The target is a sensor histidine kinase from Brachyspira.

Target sequence: MLIILTKNSFFIIEKPVRIYKASINGTLIKNYNLIIEDDQRHKFFILSSDCLDTIDRGYITICDRIKWNIKSKSPDPFIDFTNYEEGKQ

Starting nanobody, numbered sequentially along the chain: QVQLVESGGGLVQPGGSLRLSCAASGFTLSDYASSWVRQAPGEGFEWVSSISRSGETYDGDSAKGRFTTSRDDAKNTLYLQMSNLQPEDTGVYYCATGLLRGGYIGLPSWGQGTQVTVSS

In silico complex, binder last:
């Protein structure tokens, strides 16, 4: 389970199976997106930014949390991303 | 129409107890995982606890040993039983659930919340 708080949203993802970064190509608006897909093929758009570094840090944070939780006796599913949206450049 | 309504907050003395309720309408609460989250004045949000679709509970560090999360499927209601409350537990408590809307899960993200104040 992942529980993710952003400035504008709260996500509860019971069985995440895929985490990936995506960009919109061929449009007038470029946005980088961090996306989680669950076992029921629901897509959760966790972060959107014009700054790829913001998305890259978010991706690493989620992956590191999953790795930690697999090994931990007290897994922590909660990730706070409210500062990521305020710190985008 | 999808709605979450928190209730049961109030003023209690240190060591006291409260039971918070979150009544869901317009959807079946047990189809989704649900969480309690709190915010103290001037601070960020803190995750309190969660319950899976199957009823497994996950507790944050502040909740372990003191708070119990449960769900009554017949009443479509989420509960947080709080005991041994301390001043640092003061804040607004929100319930949240993973609803799917337009390919996103989120919203009704949280209700208006219920205030818990622990003071002598």
């Amino acid at each position: 389970m992942l529980i993710i708080l952003t400035k504008n949203s709260f996500f509860i993802i019971e069985k995440p199976v895929r985490i990936y970064k995506a960009s919109i190509n061929g449009t007038l608006i470029k946005n980088y997106n961090l996306i989680i897909e669950d076992d029921q093929r629901h897509k959760f758009f966790i972060l959107s930014s014009d700054c790829l570094d913001t998305i890259d840090r978010g991706y690493i944070t989620i992956c590191d949390r999953i790795k930690w939780n697999i090994k931990s006796k007290s897994p922590d599913p909660f990730i706070d991303f409210t500062n990521y949206e305020e710190g985008k450049q | 129409q999808v709605q979450l309504v928190e209730s049961g907050g109030g003023l209690v003395q240190p060591g006291g107890s409260l039971r918070l309720s979150c009544a869901a309408s317009g959807f079946t609460l047990s189809d989704y995982a649900s969480s309690w989250v709190r915010q103290a004045p001037g601070e960020g949000f803190e995750w309190v606890s969660s319950i899976s679709r199957s009823g497994e509970t996950y507790d944050g560090d502040s909740a372990k040993g003191r708070f119990t999360t449960s769900r009554d499927d017949a009443k479509n209601t989420l509960y947080l039983q709080m005991s041994n409350l301390q001043p640092e537990d003061t804040g607004v408590y929100y319930c949240a659930t993973g609803l799917l809307r337009g390919g996103y899960i989120g919203l009704p993200s949280w209700g208006q919340g219920t205030q818990v104040t622990v003071s002598s």

Every structure and every effect on binding described here is a computer prediction, not a measurement.

## Round 1

What happens when the binder takes R53->Y in CDR2 and Y104->H in CDR3? The predicted effect is negative, so the starting design remains the running best. R53 makes a salt bridge and a backbone hydrogen bond with target E14, while Y104 rests against target F45. The variant cannot be placed reliably. Tyrosine cannot form that salt bridge, a plausible cost, though either mutation could be responsible.

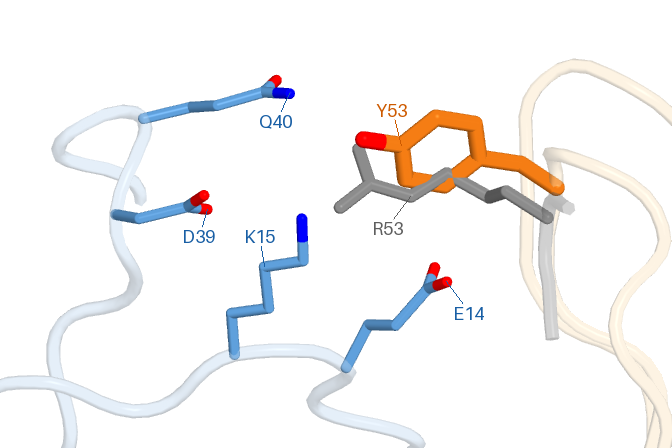
R53->Y near target E14, K15, D39 and Q40, with the old side chain gray, the new one orange and target residues blue. Each close-up shows one of several predicted models, with close polar atoms joined by dashes; only those that persist from model to model count as bonds in the text.

## Round 2

How do Y58->L and Y104->M fare? They are predicted to be tolerated, without a gain, and are not kept. Binder position 58 trades target M1 for P77, and M104 gives up the contact with target F45. At this stage, neither ring seems essential.

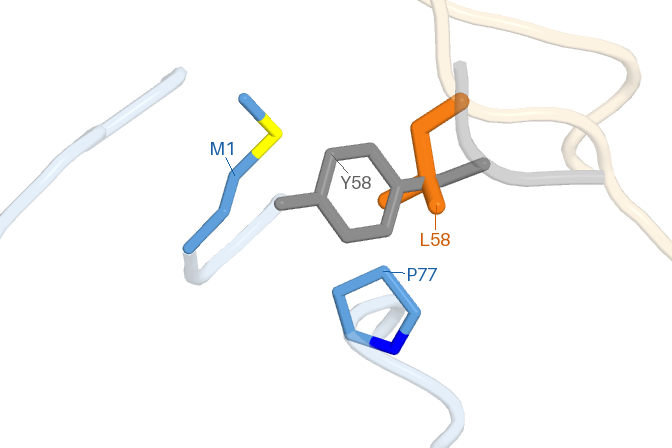
Y58->L beside target M1 and P77.

## Round 3

What if the same positions take Y58->E and Y104->F? The modelled interaction gets weaker, and the pair is dropped. No dependable pose shows what becomes of their contacts with target M1 and F45. Phenylalanine keeps a ring, so the likelier culprit is glutamate, which brings charge to a nonpolar patch.

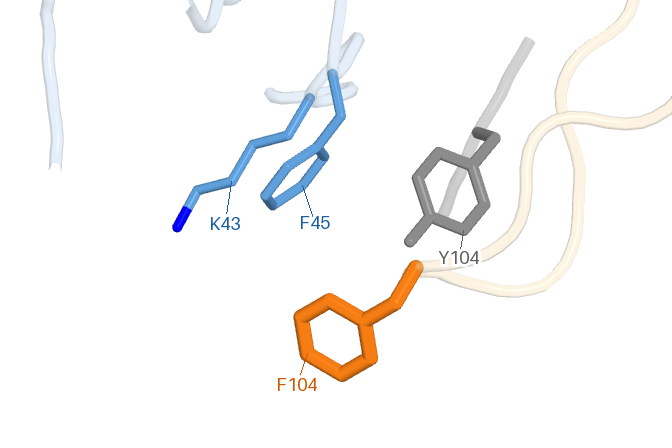
Y104->F laid onto the earlier pose, near target K43 and F45.

## Round 4

Do G103->N and I105->L in CDR3 make a difference? Predicted binding is about the same, and the running best stands. Binder G103 and I105 only graze target K43 and F11. Afterwards N103 grazes target F45 and L105 has no lasting partner, so little is lost or gained.

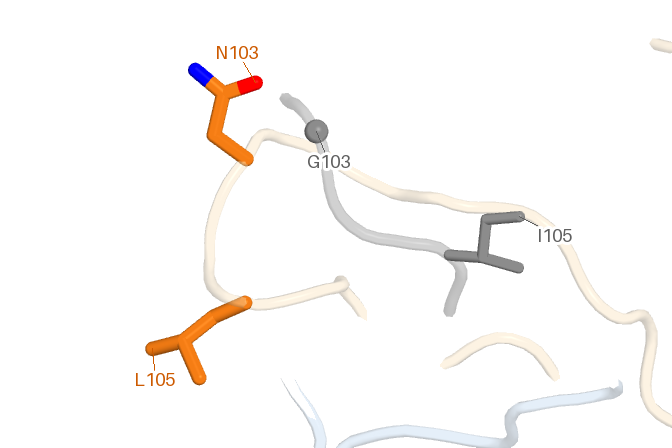
I105->L and G103->N, with the old binder laid onto the new pose.

## Round 5

What comes of T97->S and L100->P? They are predicted to boost binding, and both enter the running best. Binder P100 keeps leucine's contact with target H42 and adds F44, while position 97 still only brushes target I12. Elsewhere, binder S52 meets target E14 and R53 gains a salt bridge to target D39, though W110 leaves target L5. Proline often sits well against aromatic rings, but its contribution is not isolated.

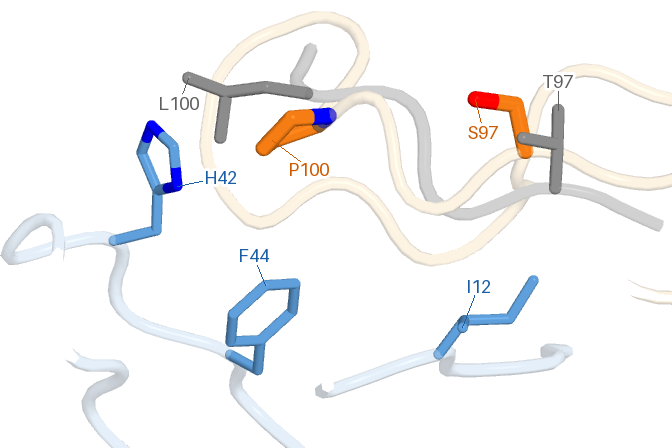
L100->P and T97->S with target I12, H42 and F44.

## Round 6

How does the design respond to S34->M and I105->L? It is less likely to bind, by the model, and neither mutation stays. Binder position 34 skims target I12 before and after, and position 105 remains without a steady partner. Binder A33 and W110 even gain packing, so the contacts do not explain the decline.

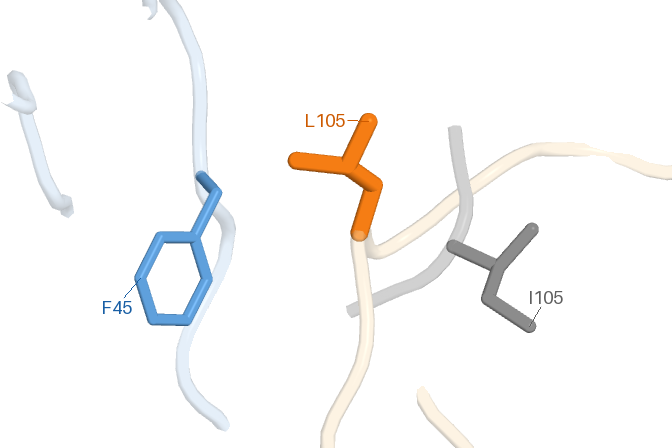
I105->L near target F45.

## Round 7

What do S52->R and R53->D do in CDR2? They are predicted to diminish binding and are set aside. In the running best, S52 touches target E14, and R53 pairs with target E14 and D39 despite the nearby positive K15. The variant has no reliable pose. Aspartate probably repels those acids, and an arginine one place earlier does not appear to compensate.

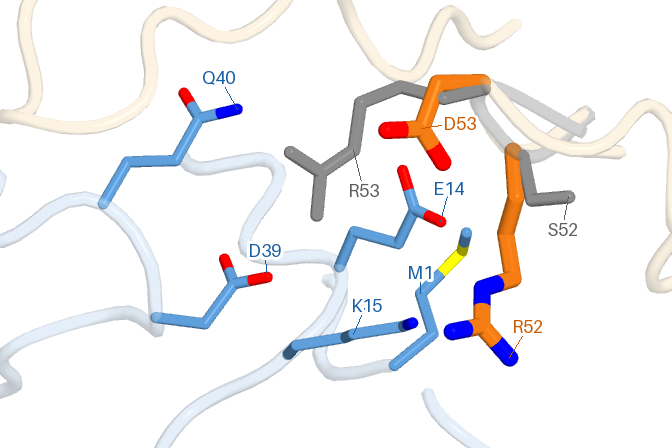
R53->D and S52->R laid onto the earlier pose, near target M1, E14, K15, D39 and Q40.

## Round 8

Where do A33->R and P108->F lead? The predicted effect is strongly negative, leaving the running best unchanged. Binder A33 lightly touches target M1, I12 and E14, and P108 lies against target F10. Both replacements are larger and may crowd the interface, but the model cannot place the variant well enough to tell.

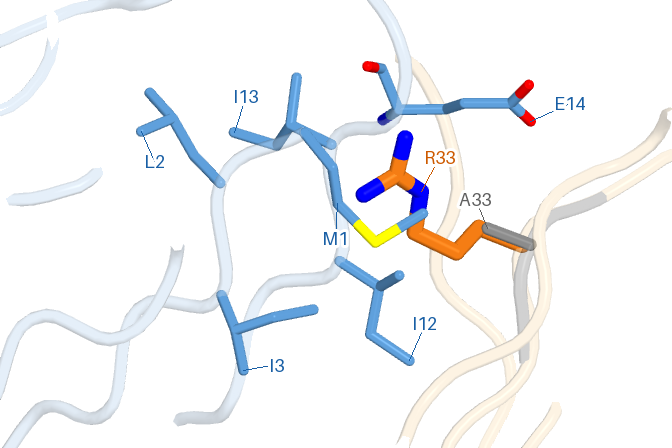
A33->R laid onto the earlier pose, among target residues including M1, I3, I12 and E14.

## Round 9

What about R53->N with A96->R? This variant is far less likely to bind, by the model, and is discarded. Asparagine cannot keep the salt bridges to target E14 and D39, and a long, charged arginine replaces the alanine tucked against target F10. Either could explain why no convincing pose emerges.

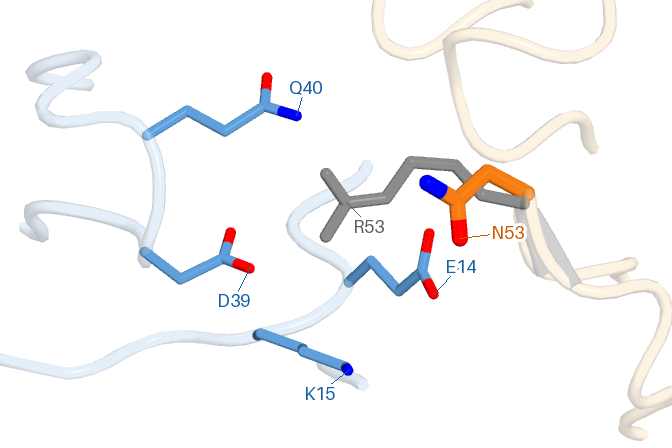
R53->N laid onto the earlier pose, near target E14, K15, D39 and Q40.

## Round 10

How does CDR3 take L99->G and G106->R? The modelled interaction gets much stronger, making this the running best. Position 99 has no steady contact either way, and R106 only brushes target N8 and S9, losing glycine's backbone hydrogen bond to S9.

The gains lie elsewhere: binder W47, Y58 and Y104 now press on target F10, P77 and S9, respectively, while binder P100 releases target H42 and P108 releases target F10. Relocating a flexible glycine may let the loop settle differently, though neither mutation can be credited alone.

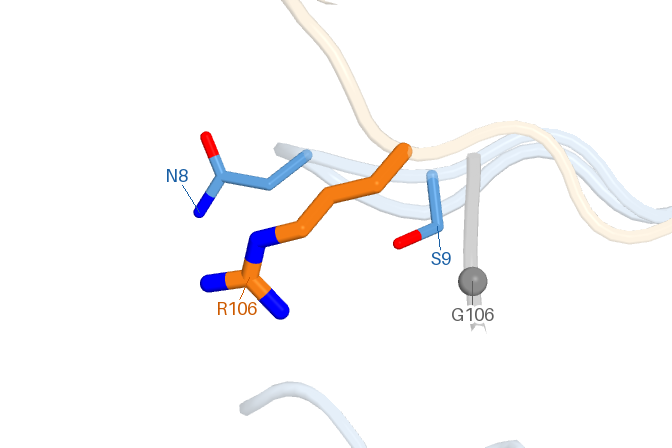
G106->R near target N8 and S9, with the old binder laid onto the new pose.

## Round 11

What follows from the reversion S97->T together with I105->L? The pair is predicted to be very damaging and is not kept. By now, binder I105 shares a backbone-to-backbone hydrogen bond with target F10 and nestles against F10 and I12. L105 merely grazes F10, and its neighbours Y104 and L107 lose packing on target S9 and N8. Position 97 keeps its faint touch on target I12, so suspicion falls on leucine.

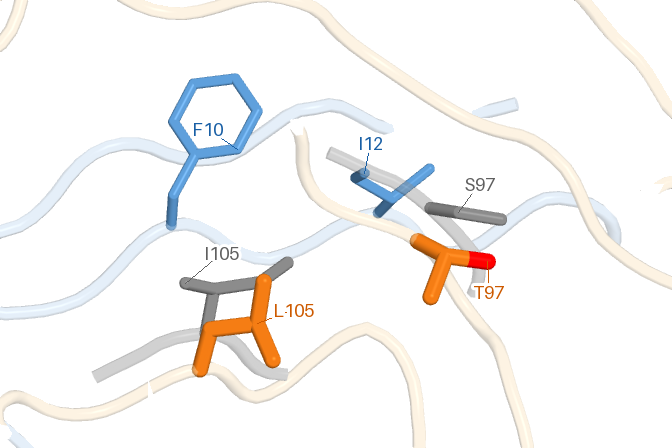
I105->L and S97->T with target F10 and I12.

## Round 12

How do S34->M and I105->L behave on the present running best? They are predicted to diminish binding sharply, more than in round 6, and are again dropped. Position 34 still skims target I12, but L105 loses both the backbone bond and the packing. Isoleucine favors an extended backbone more than leucine does, which may matter more now that this position pairs with a target strand.

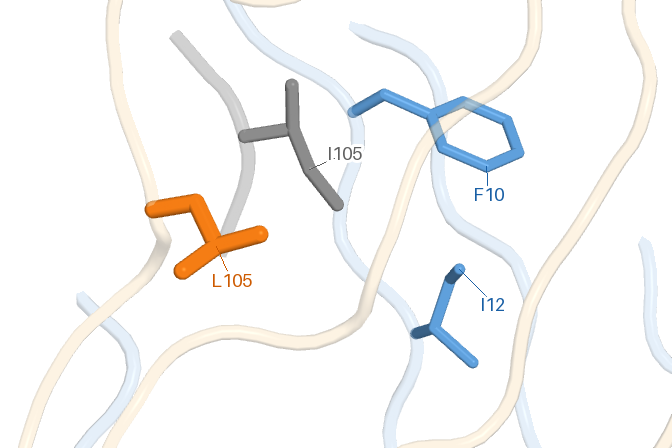
I105->L beside target F10 and I12.

## Round 13

What is the effect of I105->Y and L107->F? They are predicted to be advantageous, and both join the running best. The two positions keep their backbone bonds to target F10 and N8, although their former packing disappears, and binder A33 gains a backbone hydrogen bond to target E14. Aromatic residues suit extended strands, so backbone alignment may count for more here than side-chain packing.

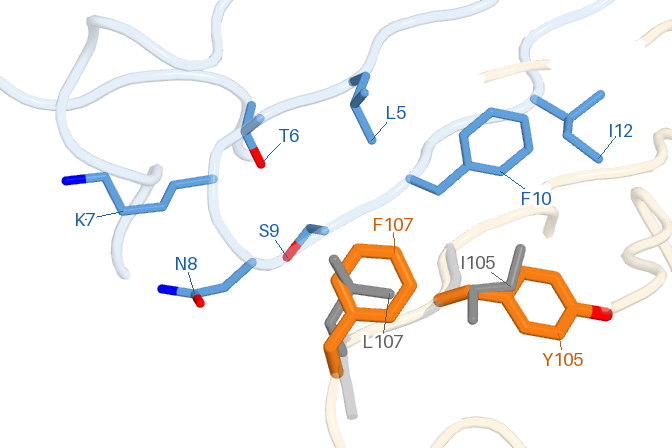
L107->F and I105->Y with target residues including L5, N8, S9, F10 and I12.

## Round 14

How do Y58->T and Y104->L play out? The modelled interaction gets much weaker, so both tyrosines stay. Y58 lies against target M1 and P77, and Y104 against target S9, F11 and F44. Neither replacement holds a steady contact, the pose shifts, and binder A33 loses its bond to target E14. Round 2 tolerates different replacements, perhaps because the rings do less in that earlier design.

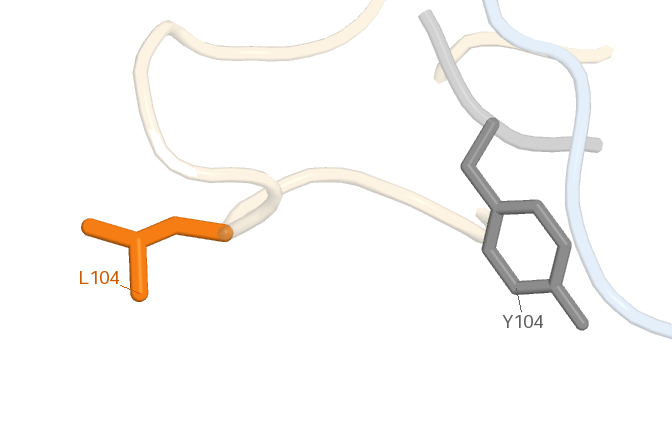
Y104->L, with the old binder laid onto the new pose.

## Round 15

What results from G103->I and F107->A? The design becomes far less likely to bind, by the model, and the running best holds. I103 leans on target F11 but lacks glycine's backbone bond to target I12. A107 retains the bond to target N8, while binder A33 loses its bond to target E14. Disrupted backbone pairing is a plausible cause, though removing the ring at 107 may contribute.

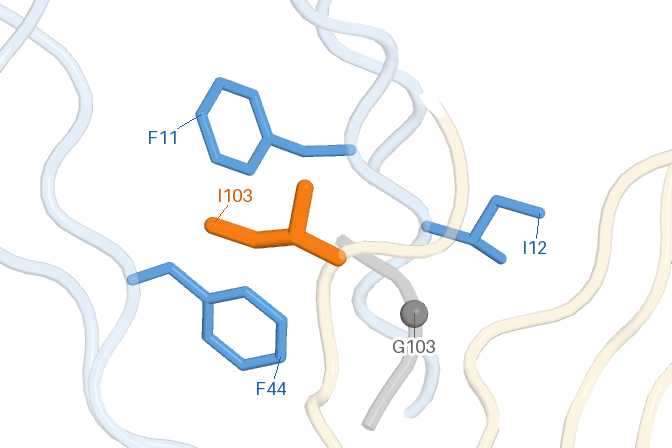
G103->I near target F11, I12 and F44.

## Round 16

What happens with S50->F and G102->Y? The predicted effect is strongly negative, and neither is adopted. Binder F50 reaches target M1 and I12 as well as I3, and Y102 turns a light touch on target F44 into packing. However, binder A33 and R53 lose their backbone bonds to target E14, and W47 leaves target F10. The added bulk may prop the surfaces apart.

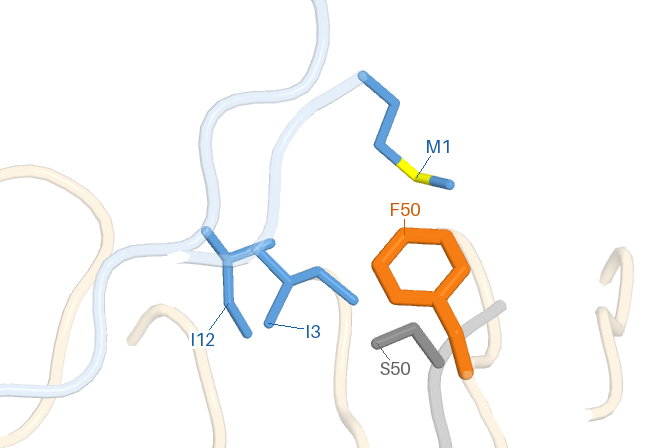
S50->F with target M1, I3 and I12.

## What the target wants

The overall best is the round 13 design, carrying T97->S, L99->G, L100->P, I105->Y, G106->R and L107->F. By the model, it is far more likely to bind than the start.

Its sequence: QVQLVESGGGLVQPGGSLRLSCAASGFTLSDYASSWVRQAPGEGFEWVSSISRSGETYDGDSAKGRFTTSRDDAKNTLYLQMSNLQPEDTGVYYCASGGPRGGYYRFPSWGQGTQVTVSS

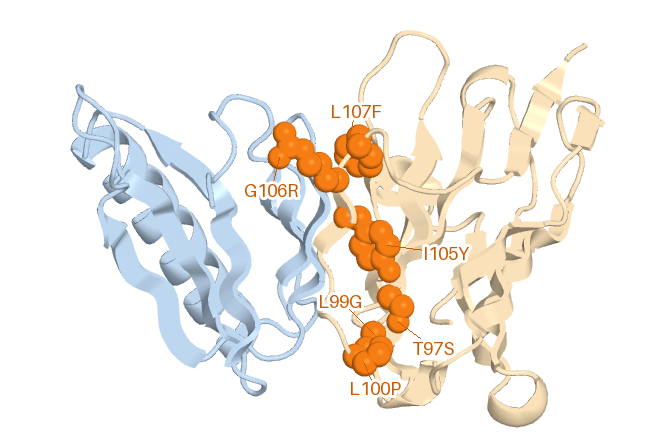
The whole final complex, with the target pale blue, the binder pale orange and side chains that differ from the start as orange spheres.

The predictions favor a CDR3 that runs backbone to backbone along the target, with binder G103, Y105 and F107 bonding to target I12, F10 and N8. Glycine at 103 and aromatics at 105 and 107 appear to suit this arrangement, with Y104 covering target S9, F11 and F44. S97 with P100, and G99 with R106, are favored as pairs.

Around that loop, binder S35, V37, W47, A96 and W110 gather on target F10, and the aromatic W47 and Y58 cover the target's nonpolar M1, I3, P77 and F78. A small residue at binder position 33 and a positive arginine at 53 hold target E14.

The predictions disfavor variants that remove that arginine, add bulk at 33, 50, 96, 102 or 103, put glutamate or threonine at 58, or place leucine at 104 or 105 once the loop is paired. Because every mutation comes with a partner, these single-position preferences remain inferences.